# Packing a three-helix minibinder against a bacterial reductase

## The starting design and how it sits

The target is the bacterial enzyme NADPH-dependent 7-cyano-7-deazaguanine reductase, which works in the pathway to the modified nucleoside queuosine. Everything said here about structure and binding comes from computer prediction; nothing has been measured.

Target sequence: MKPSKTAPTNSGSQFTRLGHPSILTSEQTATPRTILESFPNPAPHRDYEVKFVFPEFTSMCPVTGQPDFATITIEYVPDRKCVEMKSLKLYFLAFRNKGIFYEAATNQILDDLVAVLQPRRMTVTGDFAVRGGTAGIITATHDQAVQKRRKR

Starting binder sequence: GESLAIQIFKSEEFLKSIRIIGKYLKENYGEEYKKKLEKPDLSVADDEEEREIIREAIEKVYKELQ

This is the structural model for those sequences.
Amino acid sequence: MKPSKTAPTNSGSQFTRLGHPSILTSEQTATPRTILESFPNPAPHRDYEVKFVFPEFTSMCPVTGQPDFATITIEYVPDRKCVEMKSLKLYFLAFRNKGIFYEAATNQILDDLVAVLQPRRMTVTGDFAVRGGTAGIITATHDQAVQKRRKR
Amino acid sequence: GESLAIQIFKSEEFLKSIRIIGKYLKENYGEEYKKKLEKPDLSVADDEEEREIIREAIEKVYKELQ
């Protein structure tokens, strides 16, 4: 089900867990989500929108193994947490070796950011140019009010 | 210990990414490939230590691709 094409690095759990020093590399055990950091929303009493545009996003085409380039736009209304910008840039670097369709990448970026930030709303837009003259725009959205309607 | 940024920039995964992207860019953009390769990664750097490590990785790839 997961669209990640990251090879199973078999960070063989036994020797990695026994104090092997390399648990932070994205090829061993880390997922890109673990790179993301947050800081407290300085104005939680107000709905305001934050927009980031990353024009040089790169991942690998799962069919050809060649790099694909895209502009990723993130727009969100923070609840309690805002994303730390340096960590977000590093997070995007983790996709460079990932063979992943743009639809899957866009949705994974949304899911990872929602898991870390729990924003009131978020939209992630992936705008990729496909050689051969076709471009595609993928938009994925999250609304916390819809997600929170289930209570145990 | 080293920051997560420094660990990433020193990693084999980062270097591998630069090789794959650099080869692609050289094949498709000729002599302009170096600027296209450097810009994204140097823009992530916050200080000279990070920049130096990124430059070393990129220079290694330049030597490999020449």

The binder is a 66-residue bundle of four short helices. Helix 1 lays Ala5, Ile8 and Phe9 on the target's Leu90, with Leu4 on the target's Ile35. Helix 2 runs from Glu13, near the target's Ser26 and Asn97, past Ser17 and Ile21 at the target's Arg96, to Tyr24, which covers the target's Gln66, Pro67 and Phe69 and hydrogen-bonds to its Arg131. Helix 3 brings Lys39 and Pro40 to the target's Glu56 and Asp41 to its Arg96. Asp46, in a loop, and Glu50, in helix 4, both form salt bridges with the target's Lys86.

## Where helices 2 and 3 meet Asn97 and Arg96

Trial 1 puts proline in place of Lys16 and glutamate in place of Asp41. The pair is predicted to bind far worse than the baseline, the starting design. Lys16, in helix 2, only grazes the target's Asn97, while Asp41 holds the target's Arg96 in a salt bridge. The variant's placement is too uncertain to read new contacts. Proline fits poorly inside a helix, which may contribute, but the two replacements are not separated.

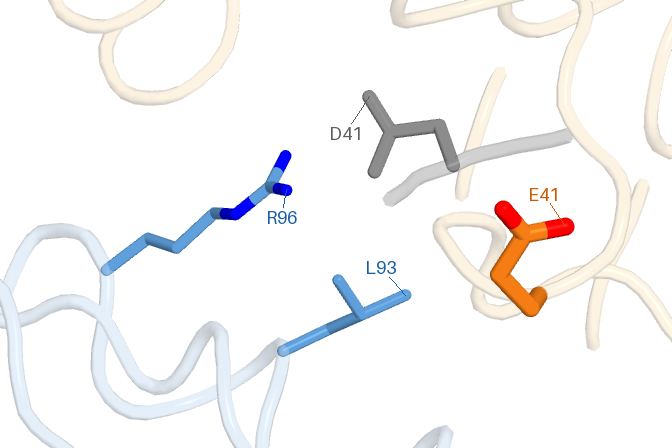
Binder Asp41 (gray) and its glutamate replacement (orange), laid onto the earlier pose, near the target's Leu93 and Arg96 (blue). The close-ups each come from a single predicted structure, whose polar contacts are dashed; the text counts only contacts that most of the models share.

Trial 2 puts glutamine in place of Lys16, alone. It underperforms the baseline in silico. Gln16 has no lasting contact with the target, and the whole binder shifts, bringing Val44 onto the target's Leu93. Losing the lysine's charge may matter, but such a light original contact does not really explain the result.

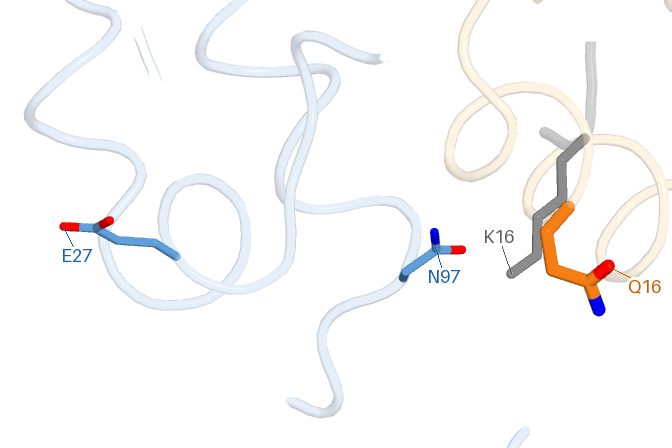
Binder Lys16 (gray) and its glutamine replacement (orange), near the target's Glu27 and Asn97 (blue).

Trial 3 puts isoleucine in place of Glu13, at the start of helix 2. It is predicted to destabilize the complex severely. Glu13 hydrogen-bonds to the target's Ser26, and its backbone bonds to the target's Asn97. No dependable pose emerges for the variant; a likely reason is that isoleucine's side chain cannot hydrogen-bond at all.

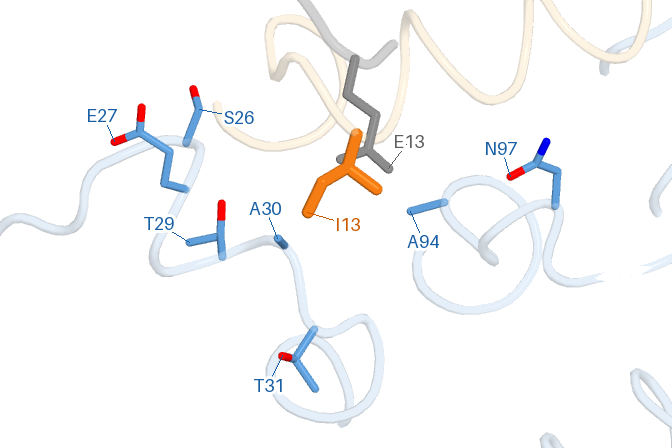
Binder Glu13 (gray) and its isoleucine replacement (orange), near the target's Ser26 and Asn97 (blue).

Trial 4 puts threonine in place of Asp41 and leucine in place of Glu50. Together they are predicted to bind much more weakly than the baseline. Both original side chains form salt bridges, Asp41 with the target's Arg96 and Glu50 with its Lys86. Neither new side chain carries a charge, so both salt bridges must go, which plausibly hurts. The variant's own contacts cannot be read with confidence, nor the blame divided.

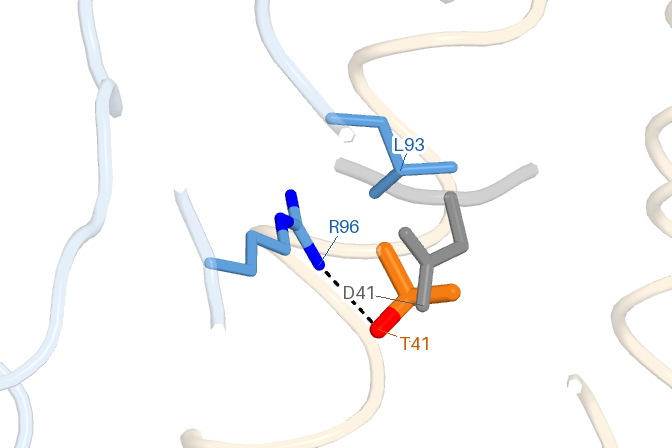
Binder Asp41 (gray) and its threonine replacement (orange), near the target's Leu93 and Arg96 (blue).

## From the Phe69 surface to Leu90 and Lys86

Trial 5 puts tryptophan in place of Tyr24 and phenylalanine in place of Asp41. The double variant falls far behind the baseline in predicted binding. Trp24 still covers the target's Gln66, Pro67 and Phe69 but loses the hydrogen bond to its Arg131. Phe41 rests on the target's Arg96 without the salt bridge. Phe14 gains the target's Leu93, while Ile21 gives up its Phe69. The lost polar contacts probably outweigh the added aromatic surface, though the trial cannot say which replacement costs more.

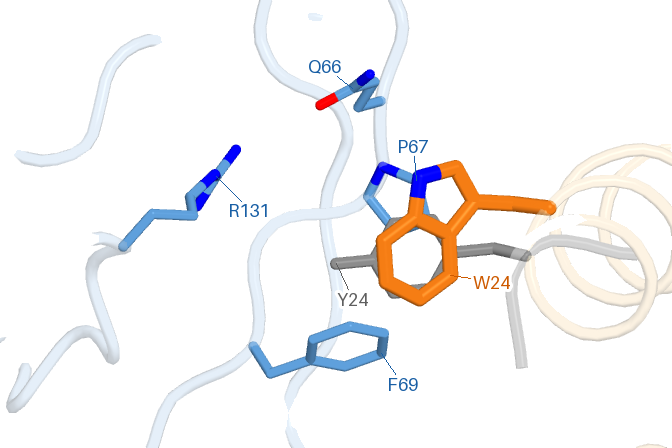
Binder Tyr24 (gray) and its tryptophan replacement (orange), near the target's Gln66, Pro67, Phe69 and Arg131 (blue).

Trial 6 returns to Glu13, now with arginine in its place. The variant is predicted to bind far more weakly. The baseline's bond from Glu13 to the target's Ser26 is again at stake, and the new complex has no trustworthy pose. Arginine can hydrogen-bond, so the reversal of charge is the likelier problem here.

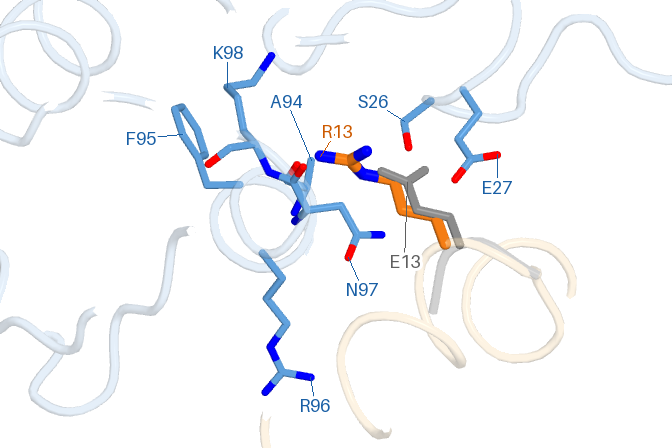
Binder Glu13 (gray) and its arginine replacement (orange), laid onto the earlier pose, near the target's Ser26, Arg96 and Asn97 (blue).

Trial 7 puts isoleucine in place of Phe9 and glutamate in place of Asp41. This too is predicted to destabilize the complex strongly. Phe9, in helix 1, lies on the target's Leu90, and Asp41 pairs with its Arg96. The prediction settles on no clear arrangement for the variant. Isoleucine is greasy but smaller than phenylalanine and not aromatic, which may weaken the packing; glutamate's share is unknown.

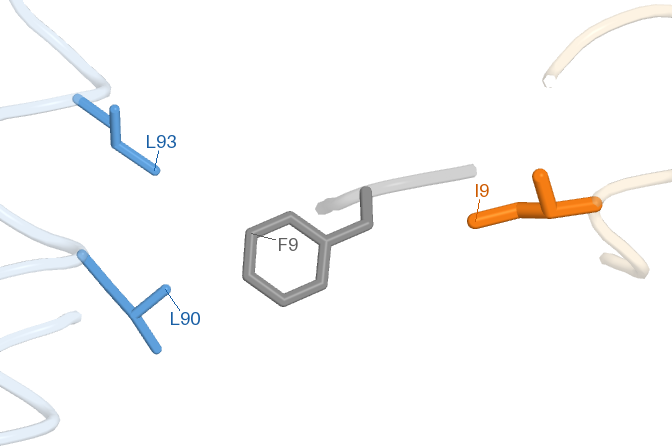
Binder Phe9 (gray) and its isoleucine replacement (orange), laid onto the earlier pose, near the target's Leu90 and Leu93 (blue).

Trial 8 puts glycine in place of Ser17 and tyrosine in place of Asp46. The variant underperforms in silico by a wide margin. In the baseline, Ser17 touches the target's Arg96 from helix 2, and Asp46 forms a salt bridge with the target's Lys86 from its loop. Tyrosine cannot supply that negative charge, and glycine tends to loosen helices. Either could contribute, but the uncertain pose leaves the matter open.

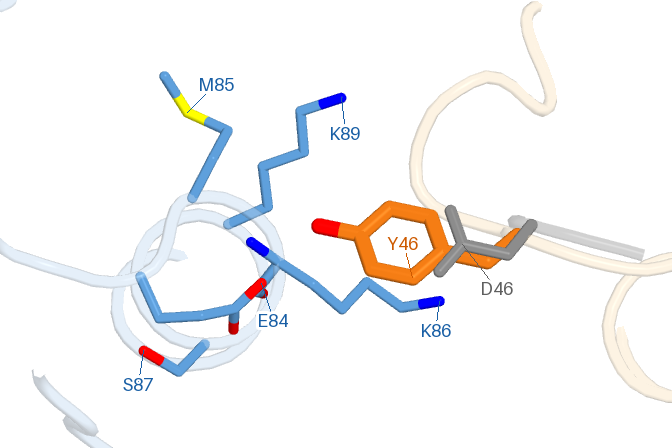
Binder Asp46 (gray) and its tyrosine replacement (orange), laid onto the earlier pose, near the target's Lys86 and Lys89 (blue).

## Arg96, Arg131 and Leu24

Trial 9 puts methionine in place of Asp41, by itself. It is predicted to bind worse than the baseline. Met41 still lies against the target's Arg96, but the salt bridge is gone. Val44 picks up the target's Leu93 as Ile21 loses its Phe69. Greasy contact seems a poor substitute for a polar partner to this arginine.

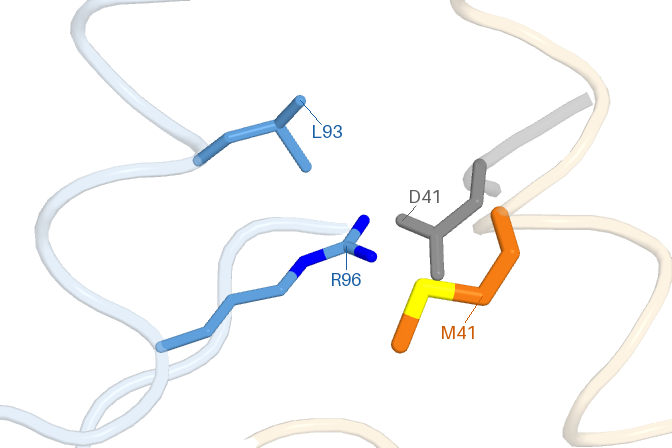
Binder Asp41 (gray) and its methionine replacement (orange), near the target's Leu93 and Arg96 (blue).

Trial 10 puts phenylalanine in place of Tyr24. This single replacement is predicted to bind far worse. Phenylalanine keeps the aromatic ring that could cover the target's Gln66, Pro67 and Phe69, but lacks the hydroxyl, and so the means to hydrogen-bond to the target's Arg131. That suggests the hydroxyl matters, although the variant has no reliable pose to confirm it.

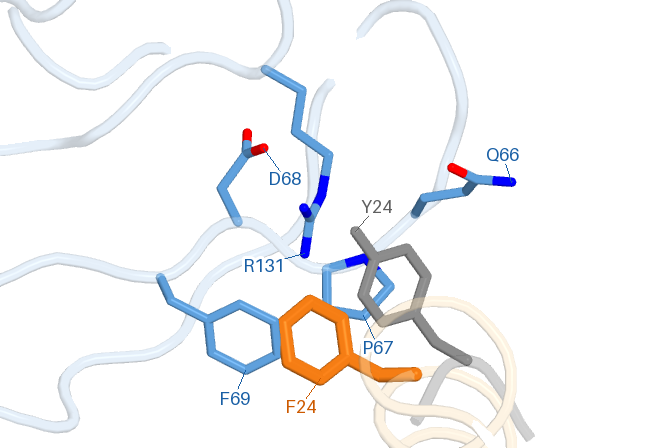
Binder Tyr24 (gray) and its phenylalanine replacement (orange), laid onto the earlier pose, near the target's Pro67, Phe69 and Arg131 (blue).

Trial 11 puts aspartate in place of Gln7, in helix 1. It is predicted to weaken binding greatly. Gln7 only skims the target's Leu24, and the variant's position is unclear. A negative charge beside a greasy leucine is unfavorable, but so slight a contact hardly accounts for so large an effect.

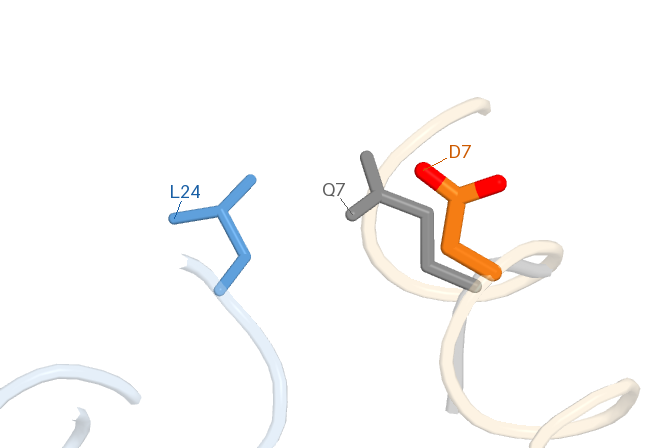
Binder Gln7 (gray) and its aspartate replacement (orange), laid onto the earlier pose, near the target's Leu24 (blue).

## The Glu56 edge and its neighbors

Trial 12 puts asparagine in place of Ile20 and arginine in place of Pro40. The pair is predicted to bind better than the baseline and becomes the new one, so both replacements are carried forward. Ile20 packed on the target's Met60; Asn20 makes only light contact there and with the target's Pro67 and Asn97. Pro40 merely rested on the target's Glu56. Arg40 forms a salt bridge with it, hydrogen-bonds to its backbone and to Thr58, and reaches Phe69. Opposite charges make Arg40 a plausible contributor, but the replacements were never tested apart. Ser17 also gains a hydrogen bond to the target's Arg96, and Val44 reaches its Leu93.

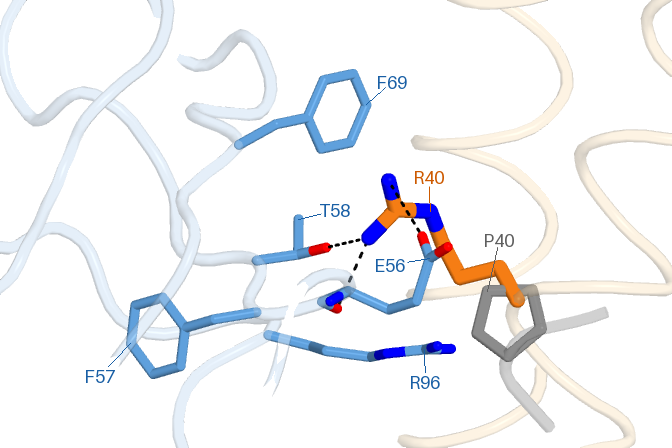
Binder Pro40 (gray) and its arginine replacement (orange), near the target's Glu56, Thr58, Phe69 and Arg96 (blue).

Trial 13 puts methionine in place of Leu25 and histidine in place of Arg40. Predicted binding is essentially unchanged, and the baseline stays. Met25 packs on the target's Phe69 just as Leu25 does. His40 loses the salt bridge but hydrogen-bonds to the target's Glu56, Thr58 and Arg96. Elsewhere, Leu4 touches the target's Leu90 and Asp46 pairs with its Lys89. These exchanges may roughly balance.

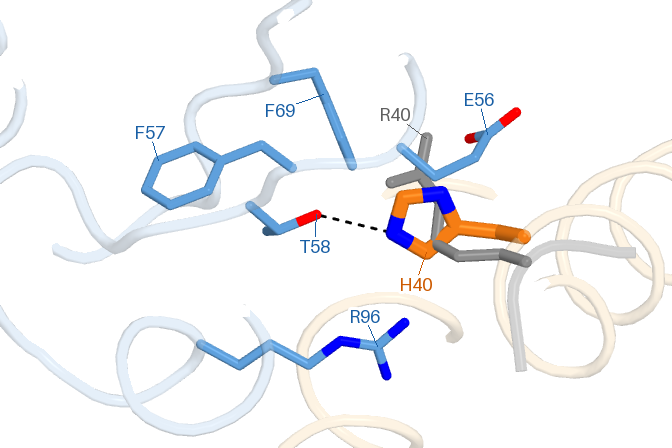
Binder Arg40 (gray) and its histidine replacement (orange), near the target's Glu56, Thr58, Phe69 and Arg96 (blue).

Trial 14 puts valine in place of Ile21 and asparagine in place of Asp46. The variant is predicted to bind far more weakly than the baseline. Ile21 packs on the target's Thr58, Phe69 and Arg96 from helix 2; Asp46 forms a salt bridge with its Lys86. Valine is smaller and asparagine uncharged, so both contacts could suffer, but no firm pose shows which matters more.

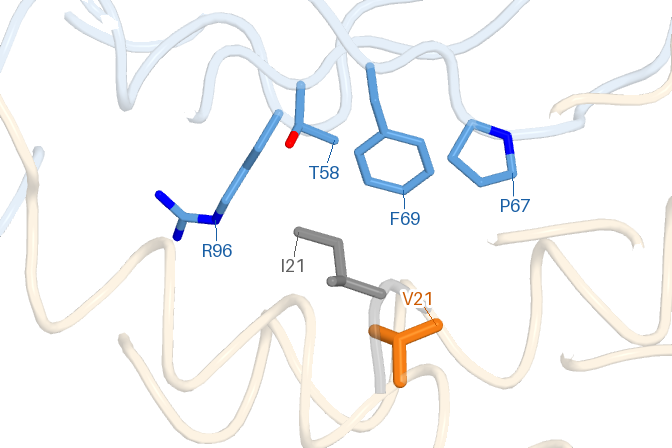
Binder Ile21 (gray) and its valine replacement (orange), near the target's Thr58, Pro67, Phe69 and Arg96 (blue).

## Arg96 and Arg131 revisited

Trial 15 puts tryptophan in place of Tyr24 and tyrosine in place of Asp41. Together they are predicted to bind worse. Trp24 covers the same target surface and adds Arg131, and Tyr41 lies on the target's Arg96, but the salt bridge disappears. New hydrogen bonds to the target's Asn97 and Arg96 arise, yet Ser17 loses its own to Arg96, and Ile21 and Leu25 both leave Phe69. Bulkier aromatics may disturb their neighbors, though the cost cannot be assigned to either one.

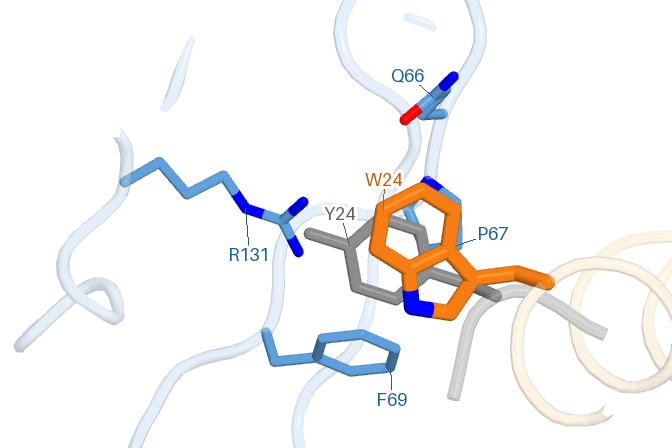
Binder Tyr24 (gray) and its tryptophan replacement (orange), near the target's Gln66, Pro67, Phe69 and Arg131 (blue).

Trial 16 puts asparagine in place of Asp41, alone. It is predicted to bind more tightly than the baseline, and Asn41 is carried forward alongside Asn20 and Arg40. The salt bridge with the target's Arg96 becomes a hydrogen bond. Leu4 now packs on the target's Leu90, Tyr24 hydrogen-bonds to its Arg131, and Asp46 adds a salt bridge with its Lys89. The negative charge is evidently dispensable in the prediction; a small polar side chain may suffice.

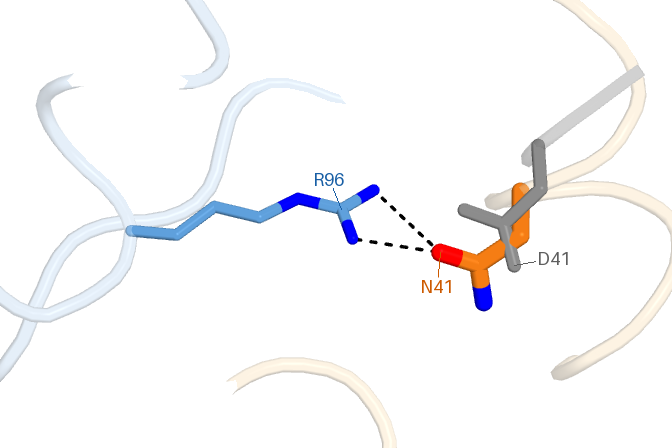
Binder Asp41 (gray) and its asparagine replacement (orange), near the target's Arg96 (blue).

## Both ends of the interface

Trial 17 puts alanine in place of Tyr24 and glutamine in place of Glu50. The pair is predicted to destabilize the complex markedly. Ala24 touches only the target's Pro67, where Tyr24 also covered Gln66, Phe69 and Arg131. Gln50 finds no stable partner, ending the salt bridge with the target's Lys86. The binder shifts, and Val44 loses its backbone bond to that lysine while Phe9 gains Leu93. Lost aromatic surface and lost charge are both plausible causes.

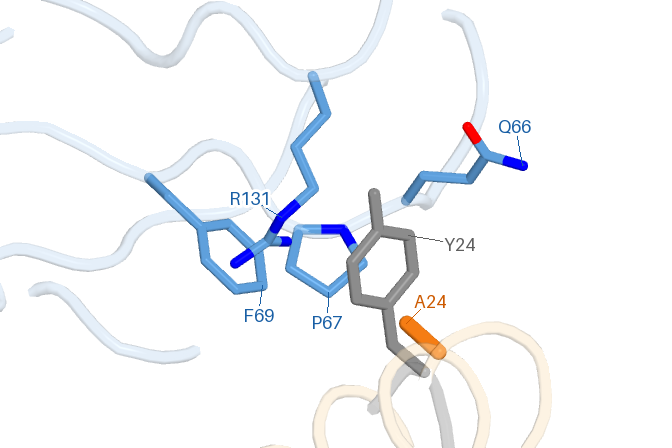
Binder Tyr24 (gray) and its alanine replacement (orange), near the target's Gln66, Pro67, Phe69 and Arg131 (blue).

Trial 18 puts glycine in place of Ile8 and valine in place of Phe9. It falls far short of the baseline in predicted binding. Both original side chains pack on the target's Leu90; Gly8 barely reaches it and Val9 has no steady contact. The pose moves, and Leu4 and Ala5 leave Leu90 too. New contacts with the target's Lys89 do not make up for this, probably because so much greasy surface is lost.

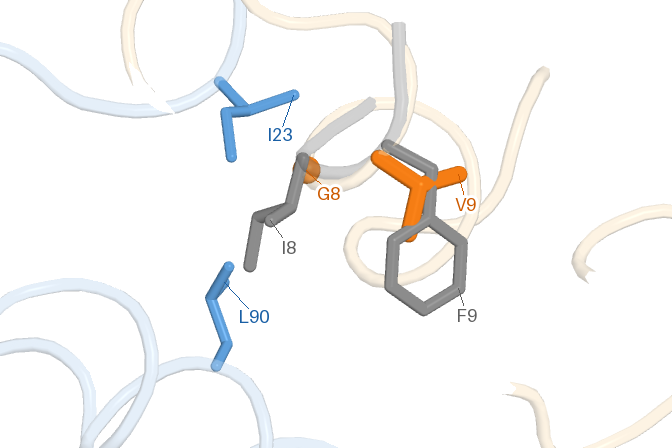
Binder Ile8 and Phe9 (gray) and their glycine and valine replacements (orange), the old binder laid onto the new pose, near the target's Ile23 and Leu90 (blue).

## The final design

The best design overall is the one from trial 16, carrying Asn20, Arg40 and Asn41. It is predicted to bind far better than the starting design, with a confidently placed interface.

Final binder sequence: GESLAIQIFKSEEFLKSIRNIGKYLKENYGEEYKKKLEKRNLSVADDEEEREIIREAIEKVYKELQ

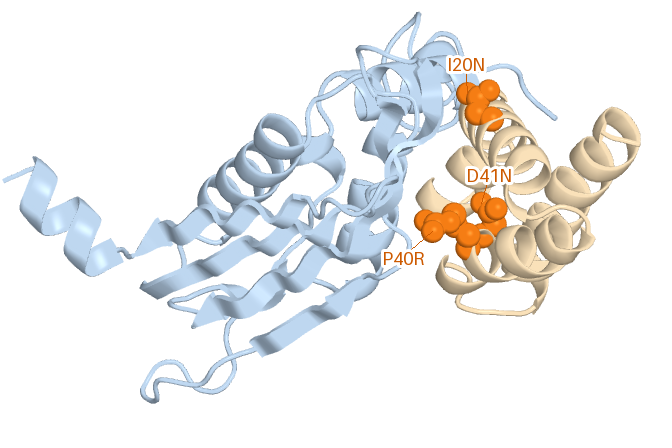
The whole final complex, target pale blue and binder pale orange, with the side chains that differ from the start as orange spheres.

## What this target wants from a binder

The predictions favor a greasy helix 1 on the target's Leu90, with Phe9 kept large and aromatic; both smaller versions did badly, though always beside another replacement. At position 13 they favor glutamate, since isoleucine and arginine each failed alone.

Position 24 favors tyrosine. Phenylalanine alone did far worse, and tryptophan and alanine did poorly in pairs. Its hydroxyl seems useful, yet the hydrogen bond to the target's Arg131 is absent from one improved baseline, so that explanation remains tentative.

Facing the target's Arg96, position 41 favors asparagine, then aspartate. Methionine alone did worse; the larger aromatics, glutamate and threonine did poorly only in company. Position 40 suits a side chain that can hydrogen-bond around the target's Glu56 and Thr58, with arginine and histidine about equal in the pairs tried.

Near the target's Lys86 and Lys89, acids at positions 46 and 50 look worth keeping, though no trial isolates them. Best avoided are proline within helix 2, aspartate at position 7, and the trimming of Ile8 or Ile21, the first and last of these resting on paired replacements.